Changes to a minibinder against a polymerase nucleotidyl transferase domain-containing protein

The target is a bacterial polymerase nucleotidyl transferase domain-containing protein.

Target sequence: MDIPDTKRKALEIFISKLKAEVGDKLLGIYLFGSTAKGEVTPQSDIDVLVVYSDMAEEELLKVISDIGFQIACDLGELIEPVVMSKEEYESSLGSSPFLWEVLRFGVPLFTKRK

Starting binder sequence: SLARDLVEQAVASFEERGIPPTPEQVEEFYEELEEERRIFLEEGGSLEVFYRRIQRIAVIFKKRLQ

All structures and binding outcomes here are computed predictions, not measurements.

Design 1 changes the starting binder's glutamine 9 to serine, leucine 47 to tyrosine and isoleucine 54 to methionine, for a large predicted loss. Gln9, on the first helix, lies against target Phe69 and hydrogen bonds to target Gln70, whereas the shorter serine holds neither. On the third helix, Tyr47 meets target Glu58 as leucine does, and Met54 stays marginal. Lost reach at position 9 is a plausible cause, although binder Ser13 and Tyr51 also give up contacts.

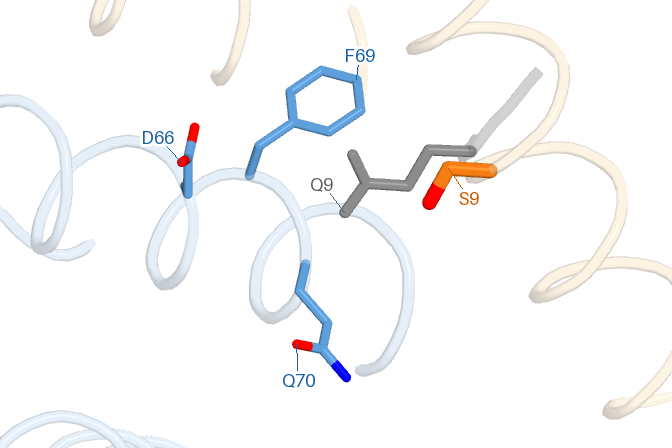
Glutamine 9 to serine beside target Asp66, Phe69 and Gln70, with the old side chain gray, the new one orange and target residues blue. Dashes in these pictures mark polar contacts in a single prediction; the text follows the consensus of the predictions, so the two can differ.

Design 2 returns to the start and changes leucine 6 to valine, alanine 10 to isoleucine and tyrosine 51 to phenylalanine. The predicted loss is large, and the binder cannot be placed reliably. Originally, Leu6 and Ala10 both rest against target Phe69, while Tyr51 covers target Leu61, Lys62 and Ser65. Beta-branched replacements may fit poorly around the Phe69 ring.

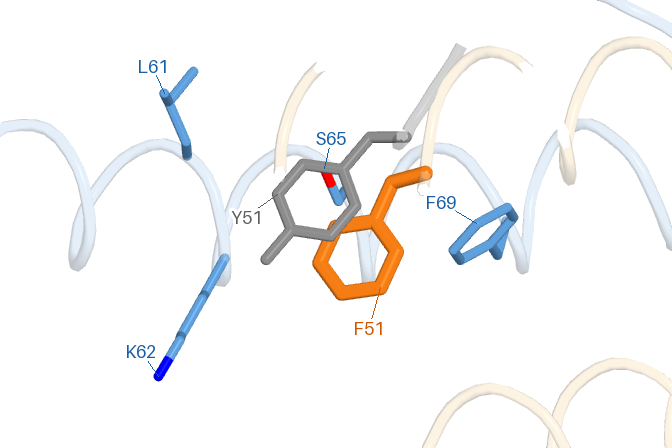
Tyrosine 51 to phenylalanine, with target Leu61, Lys62, Ser65 and Phe69.

In design 3, tyrosine 51 to glutamate and arginine 52 to lysine bring a large predicted loss. No dependable binding arrangement emerges. Glutamate replaces a broad aromatic surface with a charge, and lysine may not reproduce the packing and salt bridge that Arg52 makes with target Glu80.

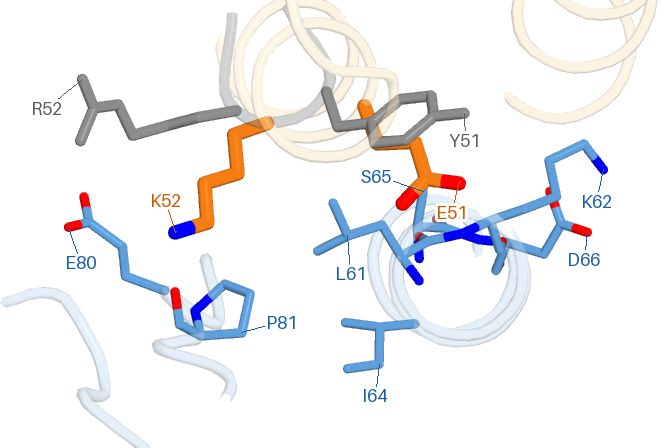
Tyrosine 51 to glutamate and arginine 52 to lysine, overlaid on the earlier design's pose near target Leu61, Ser65 and Glu80.

Design 4 combines serine 13 to leucine, glutamate 48 to phenylalanine and tyrosine 51 to glutamate, and gives a predicted loss. Leu13 cannot make serine's hydrogen bonds to target Asp74 and the Cys73 backbone. Glu51 hydrogen bonds to target Ser65 but lets go of target Leu61 and Lys62. Phe48 adds contact with target Pro81, apparently too little to compensate.

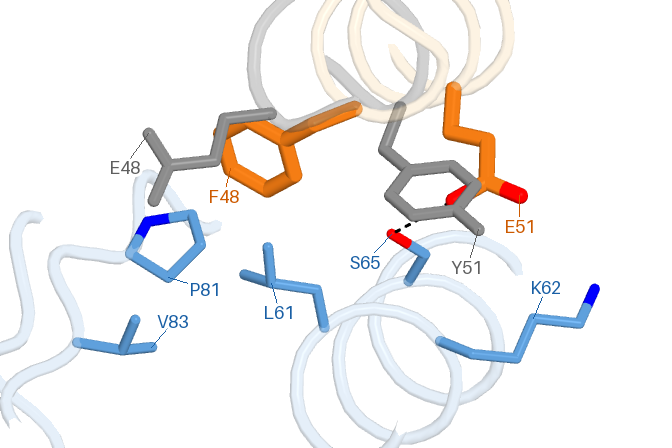
Tyrosine 51 to glutamate and glutamate 48 to phenylalanine, with target Leu61, Lys62, Ser65 and Pro81.

Design 5 changes leucine 6 to glutamate and lysine 62 to isoleucine. A large predicted loss follows, with no trustworthy placement of the binder. Glutamate would put a charge where Leu6 meets target Phe69. Binder Lys62 lies along target Leu75 and Gly76 and hydrogen bonds to the Cys73 backbone, a bond that isoleucine's side chain cannot form. Either change could be responsible.

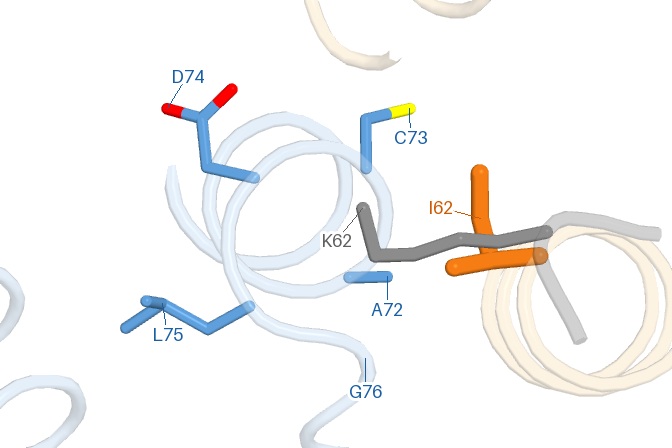
Lysine 62 to isoleucine, with target Cys73, Leu75 and Gly76.

Glutamine 55 to leucine and alanine 58 to valine make up design 6, a predicted loss. Leu55 keeps glutamine's contacts with target Gly68 and Phe69 and adds Leu78, while Val58 extends from target Phe69 to Ala72 and Cys73. Binder Gln9 stops resting against target Gln70, but the contacts mostly grow and do not readily explain the result.

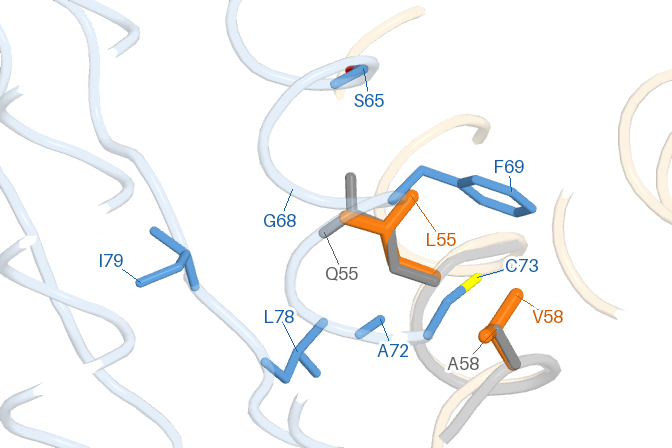
Glutamine 55 to leucine and alanine 58 to valine, with target Gly68, Phe69, Ala72, Cys73 and Leu78.

Design 7 changes glutamate 48 to glycine and arginine 52 to serine, and the result is a predicted gain. Glu48 leans on target Leu61 but sits close to the like charge of target Glu57. Glycine gives up most of that packing and removes the charge. Ser52 replaces arginine's salt bridge to target Glu80 with a hydrogen bond. Relief of repulsion is a reasonable explanation, though neither change is tested alone. Both carry forward in the new running best.

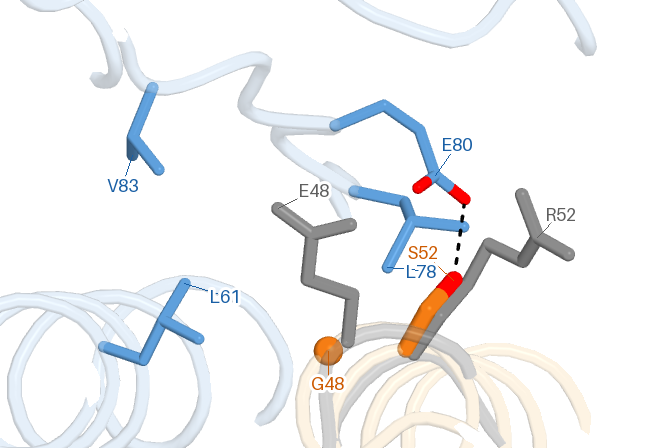
Arginine 52 to serine and glutamate 48 to glycine, with target Leu61 and Glu80.

Design 8 adds valine 26 to isoleucine, isoleucine 60 to aspartate and lysine 62 to histidine, for a predicted loss against design 7. Positions 26 and 60 have no lasting target contact before or after, and His62 keeps lysine's contacts. Despite some new packing elsewhere, binder Ala10 loses target Phe69 and binder Ser13 loses target Cys73, suggesting an indirect effect on how the first helix sits.

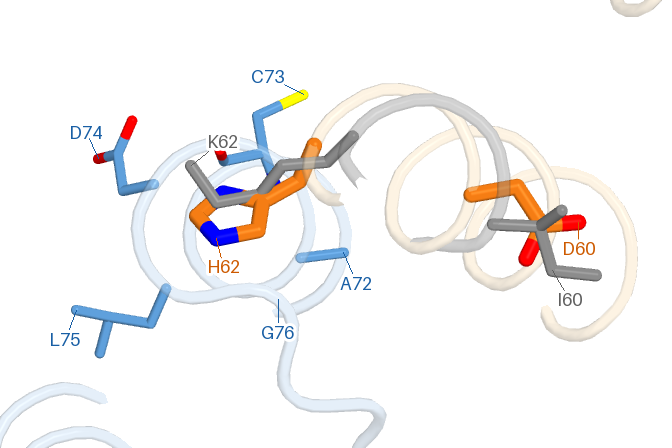
Lysine 62 to histidine and isoleucine 60 to aspartate, with target Cys73, Leu75 and Gly76.

Design 9 pairs tyrosine 51 to phenylalanine with lysine 62 to histidine. This is a predicted loss, although both new side chains keep their predecessors' partners. The cost may lie elsewhere: binder Arg17 loses its salt bridge to target Asp74, and binder Gln55 comes away from target Phe69, even as binder Phe29 and Ala58 gain packing.

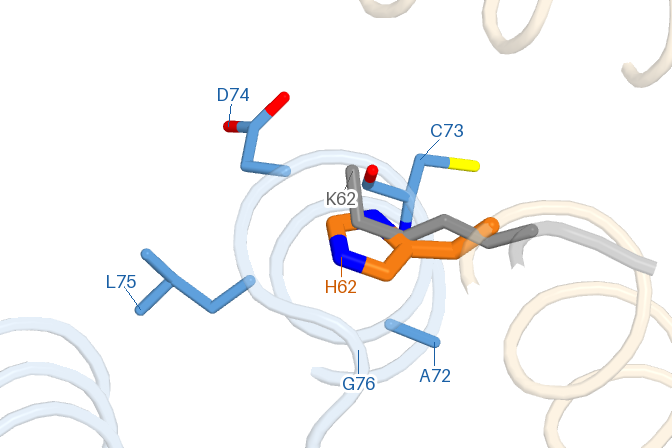
Lysine 62 to histidine, beside the target stretch from Ala72 to Gly76.

With valine 59 to isoleucine and lysine 62 to phenylalanine, design 10 shows a large predicted loss. Ile59 keeps target Ala72 and Gly76 and also reaches Glu77 and Leu78. Phe62 still covers target Leu75 and Gly76 but cannot hydrogen bond to the Cys73 backbone, and binder Arg17 again loses its salt bridge. Added nonpolar contact seems a poor substitute for these polar links.

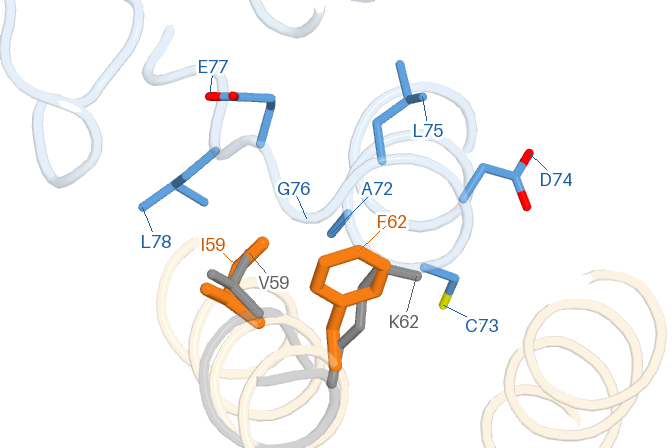
Lysine 62 to phenylalanine and valine 59 to isoleucine, with target Ala72 through Leu78.

Design 11 changes glycine 48 to tryptophan and tyrosine 51 to leucine, and the predicted loss is large. Trp48 gains packing against target Leu61 and Pro81. Leu51 keeps target Leu61 and Ser65 but misses target Lys62, and binder Ser13 no longer rests on target Cys73. The missing ring at 51, the bulk at 48 or both may be responsible.

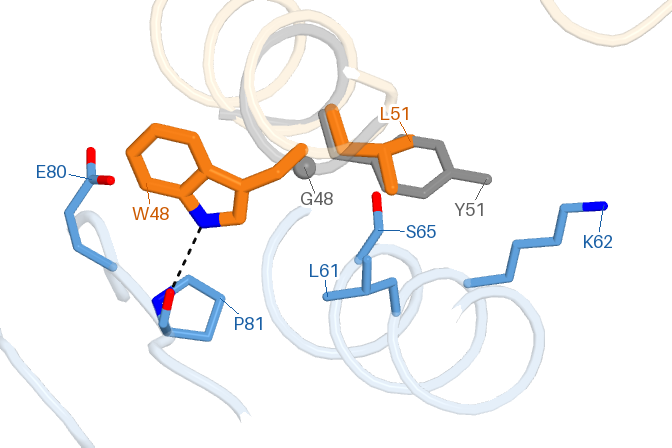
Tyrosine 51 to leucine and glycine 48 to tryptophan, with target Leu61, Lys62, Ser65 and Pro81.

Design 12 changes glutamine 55 to phenylalanine, valine 59 to methionine and lysine 62 to aspartate. It gives a large predicted loss and leaves the binder's position uncertain. Gln55 and Val59 face target Gly68 and Gly76 respectively, so larger side chains may crowd the target backbone. Asp62 would also bring a negative charge toward the backbone oxygen that lysine bonds to.

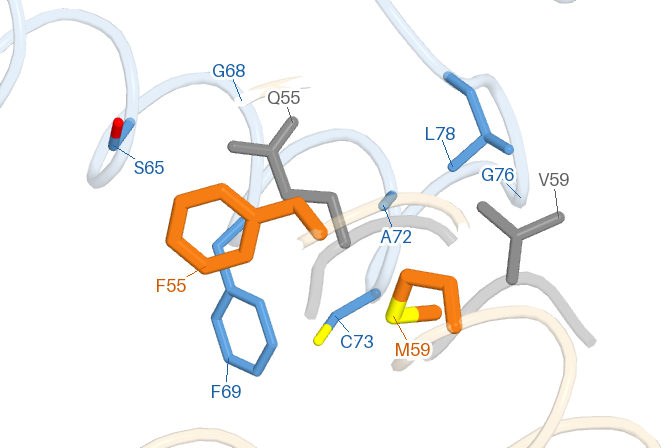
Glutamine 55 to phenylalanine and valine 59 to methionine, with target Gly68, Phe69, Ala72 and Gly76.

In design 13, serine 13 to aspartate and valine 59 to isoleucine produce a large predicted loss, without a reliable model of the complex. Ser13 hydrogen bonds to target Asp74, which an aspartate would probably repel. Isoleucine also enlarges the side chain facing target Ala72 and Gly76, as in design 10, and may share the blame.

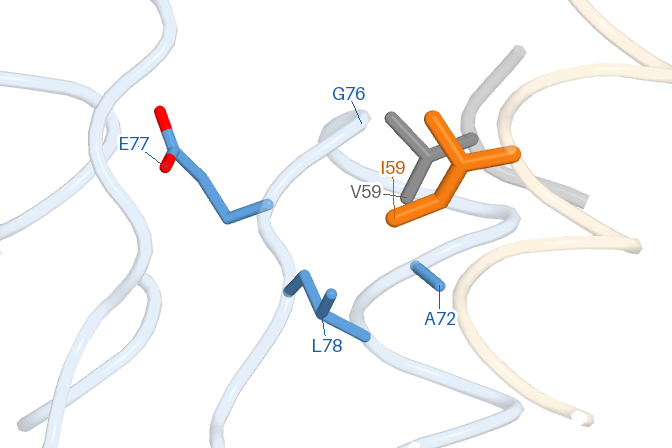
Valine 59 to isoleucine, with target Ala72, Gly76, Glu77 and Leu78.

Design 14 changes glutamine 9 to arginine, arginine 17 to asparagine and glutamine 55 to alanine. Predicted binding is essentially unchanged, so design 7 remains the running best. Arg9 keeps target Phe69 and Gln70 and adds a salt bridge and a backbone hydrogen bond with target Asp66. Asn17 forfeits those same kinds of bond with target Asp74, and Ala55 only grazes the target, while binder Ile54 settles against target Phe69. The effects may roughly cancel.

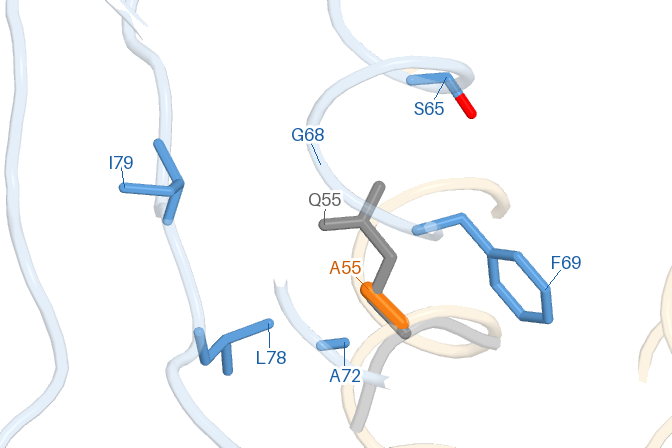
Glutamine 55 to alanine, with target Gly68, Phe69, Ala72 and Leu78.

Design 15 combines phenylalanine 14 to tyrosine, tyrosine 51 to phenylalanine and lysine 62 to leucine, for a large predicted loss. Tyr14 still meets target Cys73, and Phe51 keeps tyrosine's partners. Leu62 loses the bond to the target Cys73 backbone and only brushes Leu75 and Gly76, while binder Ser13 also releases Cys73. Binder Arg17 picks up a bond to that backbone, apparently without making up the difference.

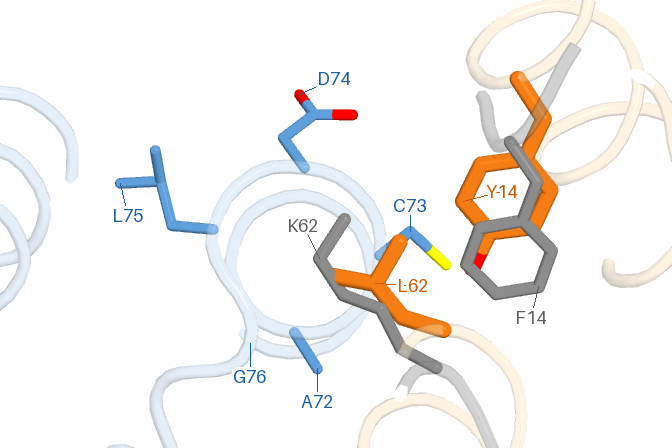
Lysine 62 to leucine and phenylalanine 14 to tyrosine, with target Cys73, Asp74, Leu75 and Gly76.

Tyrosine 51 to phenylalanine and glutamine 55 to alanine leave design 16 about level with the running best in predicted binding, and it is not carried forward. Phe51 retains target Leu61, Lys62 and Ser65. Ala55 gives up most of glutamine's packing, while binder Ile54 again meets target Phe69. Neither the hydroxyl at 51 nor the amide at 55 appears essential.

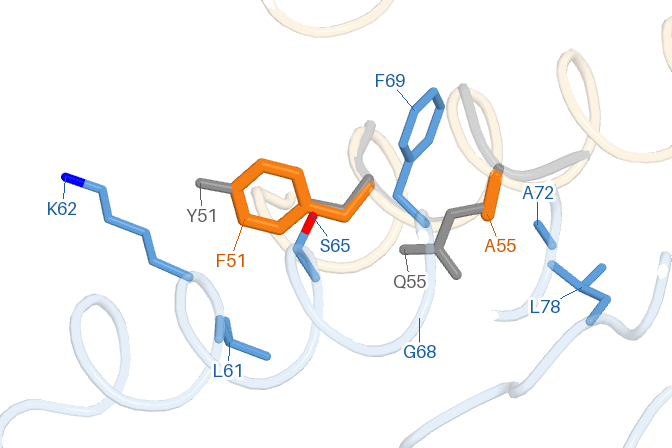
Tyrosine 51 to phenylalanine and glutamine 55 to alanine, with target Leu61, Lys62, Ser65 and Phe69.

Design 17 changes glutamine 55 to phenylalanine and arginine 56 to tryptophan. The outcome is a large predicted loss, with no well-defined binding position. Arg56 forms salt bridges with target Asp45 and Glu80 and lies against Leu78. Tryptophan cannot supply that charge, and Phe55 may be too bulky for the space over target Gly68.

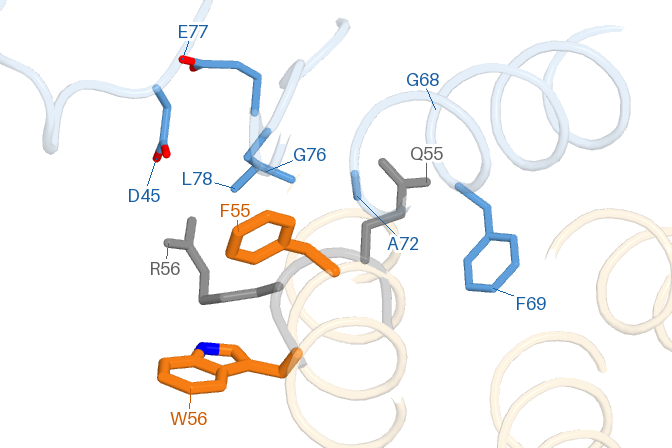
Glutamine 55 to phenylalanine and arginine 56 to tryptophan, with target Asp45, Gly68, Phe69 and Leu78.

Design 18 changes glutamine 9 to arginine, isoleucine 54 to leucine and glutamine 55 to alanine. It is a predicted gain and becomes the running best. Arg9 leaves target Phe69 but keeps the hydrogen bond to Gln70 and engages Asp66 through a salt bridge and a backbone hydrogen bond. Leu54 and Ala55 contact the target only lightly. Unlike design 14, this binder gains the Asp66 link while keeping Arg17 on target Asp74, which may explain the difference, though Leu54 could also contribute.

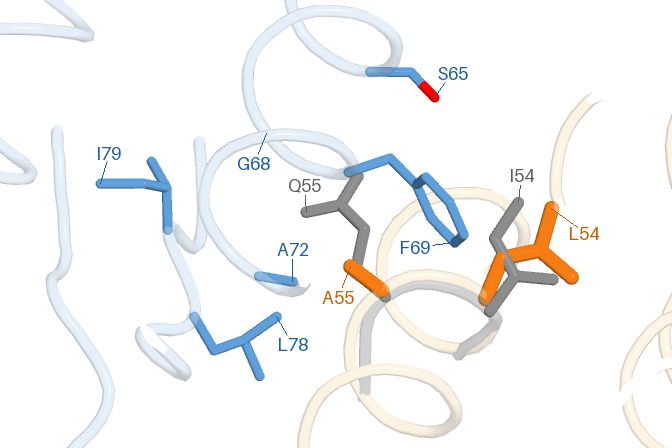
Glutamine 55 to alanine and isoleucine 54 to leucine, with target Gly68, Phe69, Ala72 and Leu78.

Design 18 is the best overall, a large predicted gain over the start with a confidently modelled interface. It carries Gly48 and Ser52 from design 7, together with Arg9, Leu54 and Ala55.

Final binder sequence: SLARDLVERAVASFEERGIPPTPEQVEEFYEELEEERRIFLEEGGSLGVFYSRLARIAVIFKKRLQ

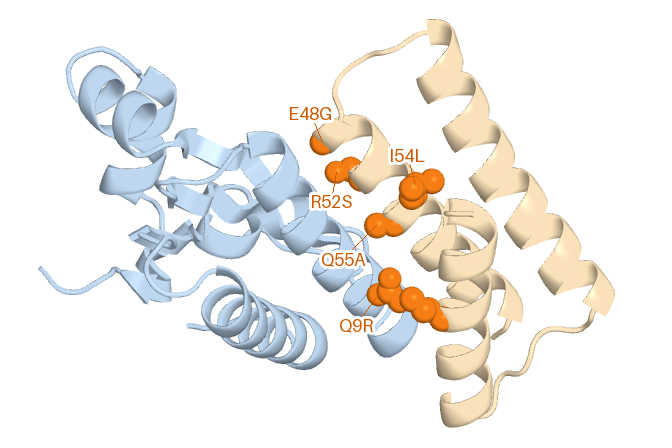
The final complex, with the target pale blue, the binder pale orange and side chains that differ from the start as orange spheres.

The predictions favor a binder with closely fitted nonpolar side chains at the center of the site: Leu6, Ala10 and Ala58 around target Phe69, Phe14 on target Cys73, and Val59 over target Ala72 and Gly76. Further along, binder Leu47 meets target Glu58 and Leu61, and an aromatic ring at binder position 51 spans target Leu61, Lys62 and Ser65.

Around this center, they favor positive charges and hydrogen bond donors facing the target's acids: Arg9 for target Asp66, Ser13 and Arg17 for target Asp74, Ser52 for target Glu80, and Arg56 for target Asp45 and Glu80. Binder Lys62 appears worth keeping at the target Cys73 backbone, since every design that replaces it is a predicted loss, even when histidine preserves its contacts.

Because changes always come in combination, preferences at single positions remain inferences. With that limit, the predictions argue against acidic side chains at binder positions 6, 13, 48, 51 and 62, against large rings at 48, 55 and 56, and against enlarging 58 or 59 simply to add contact.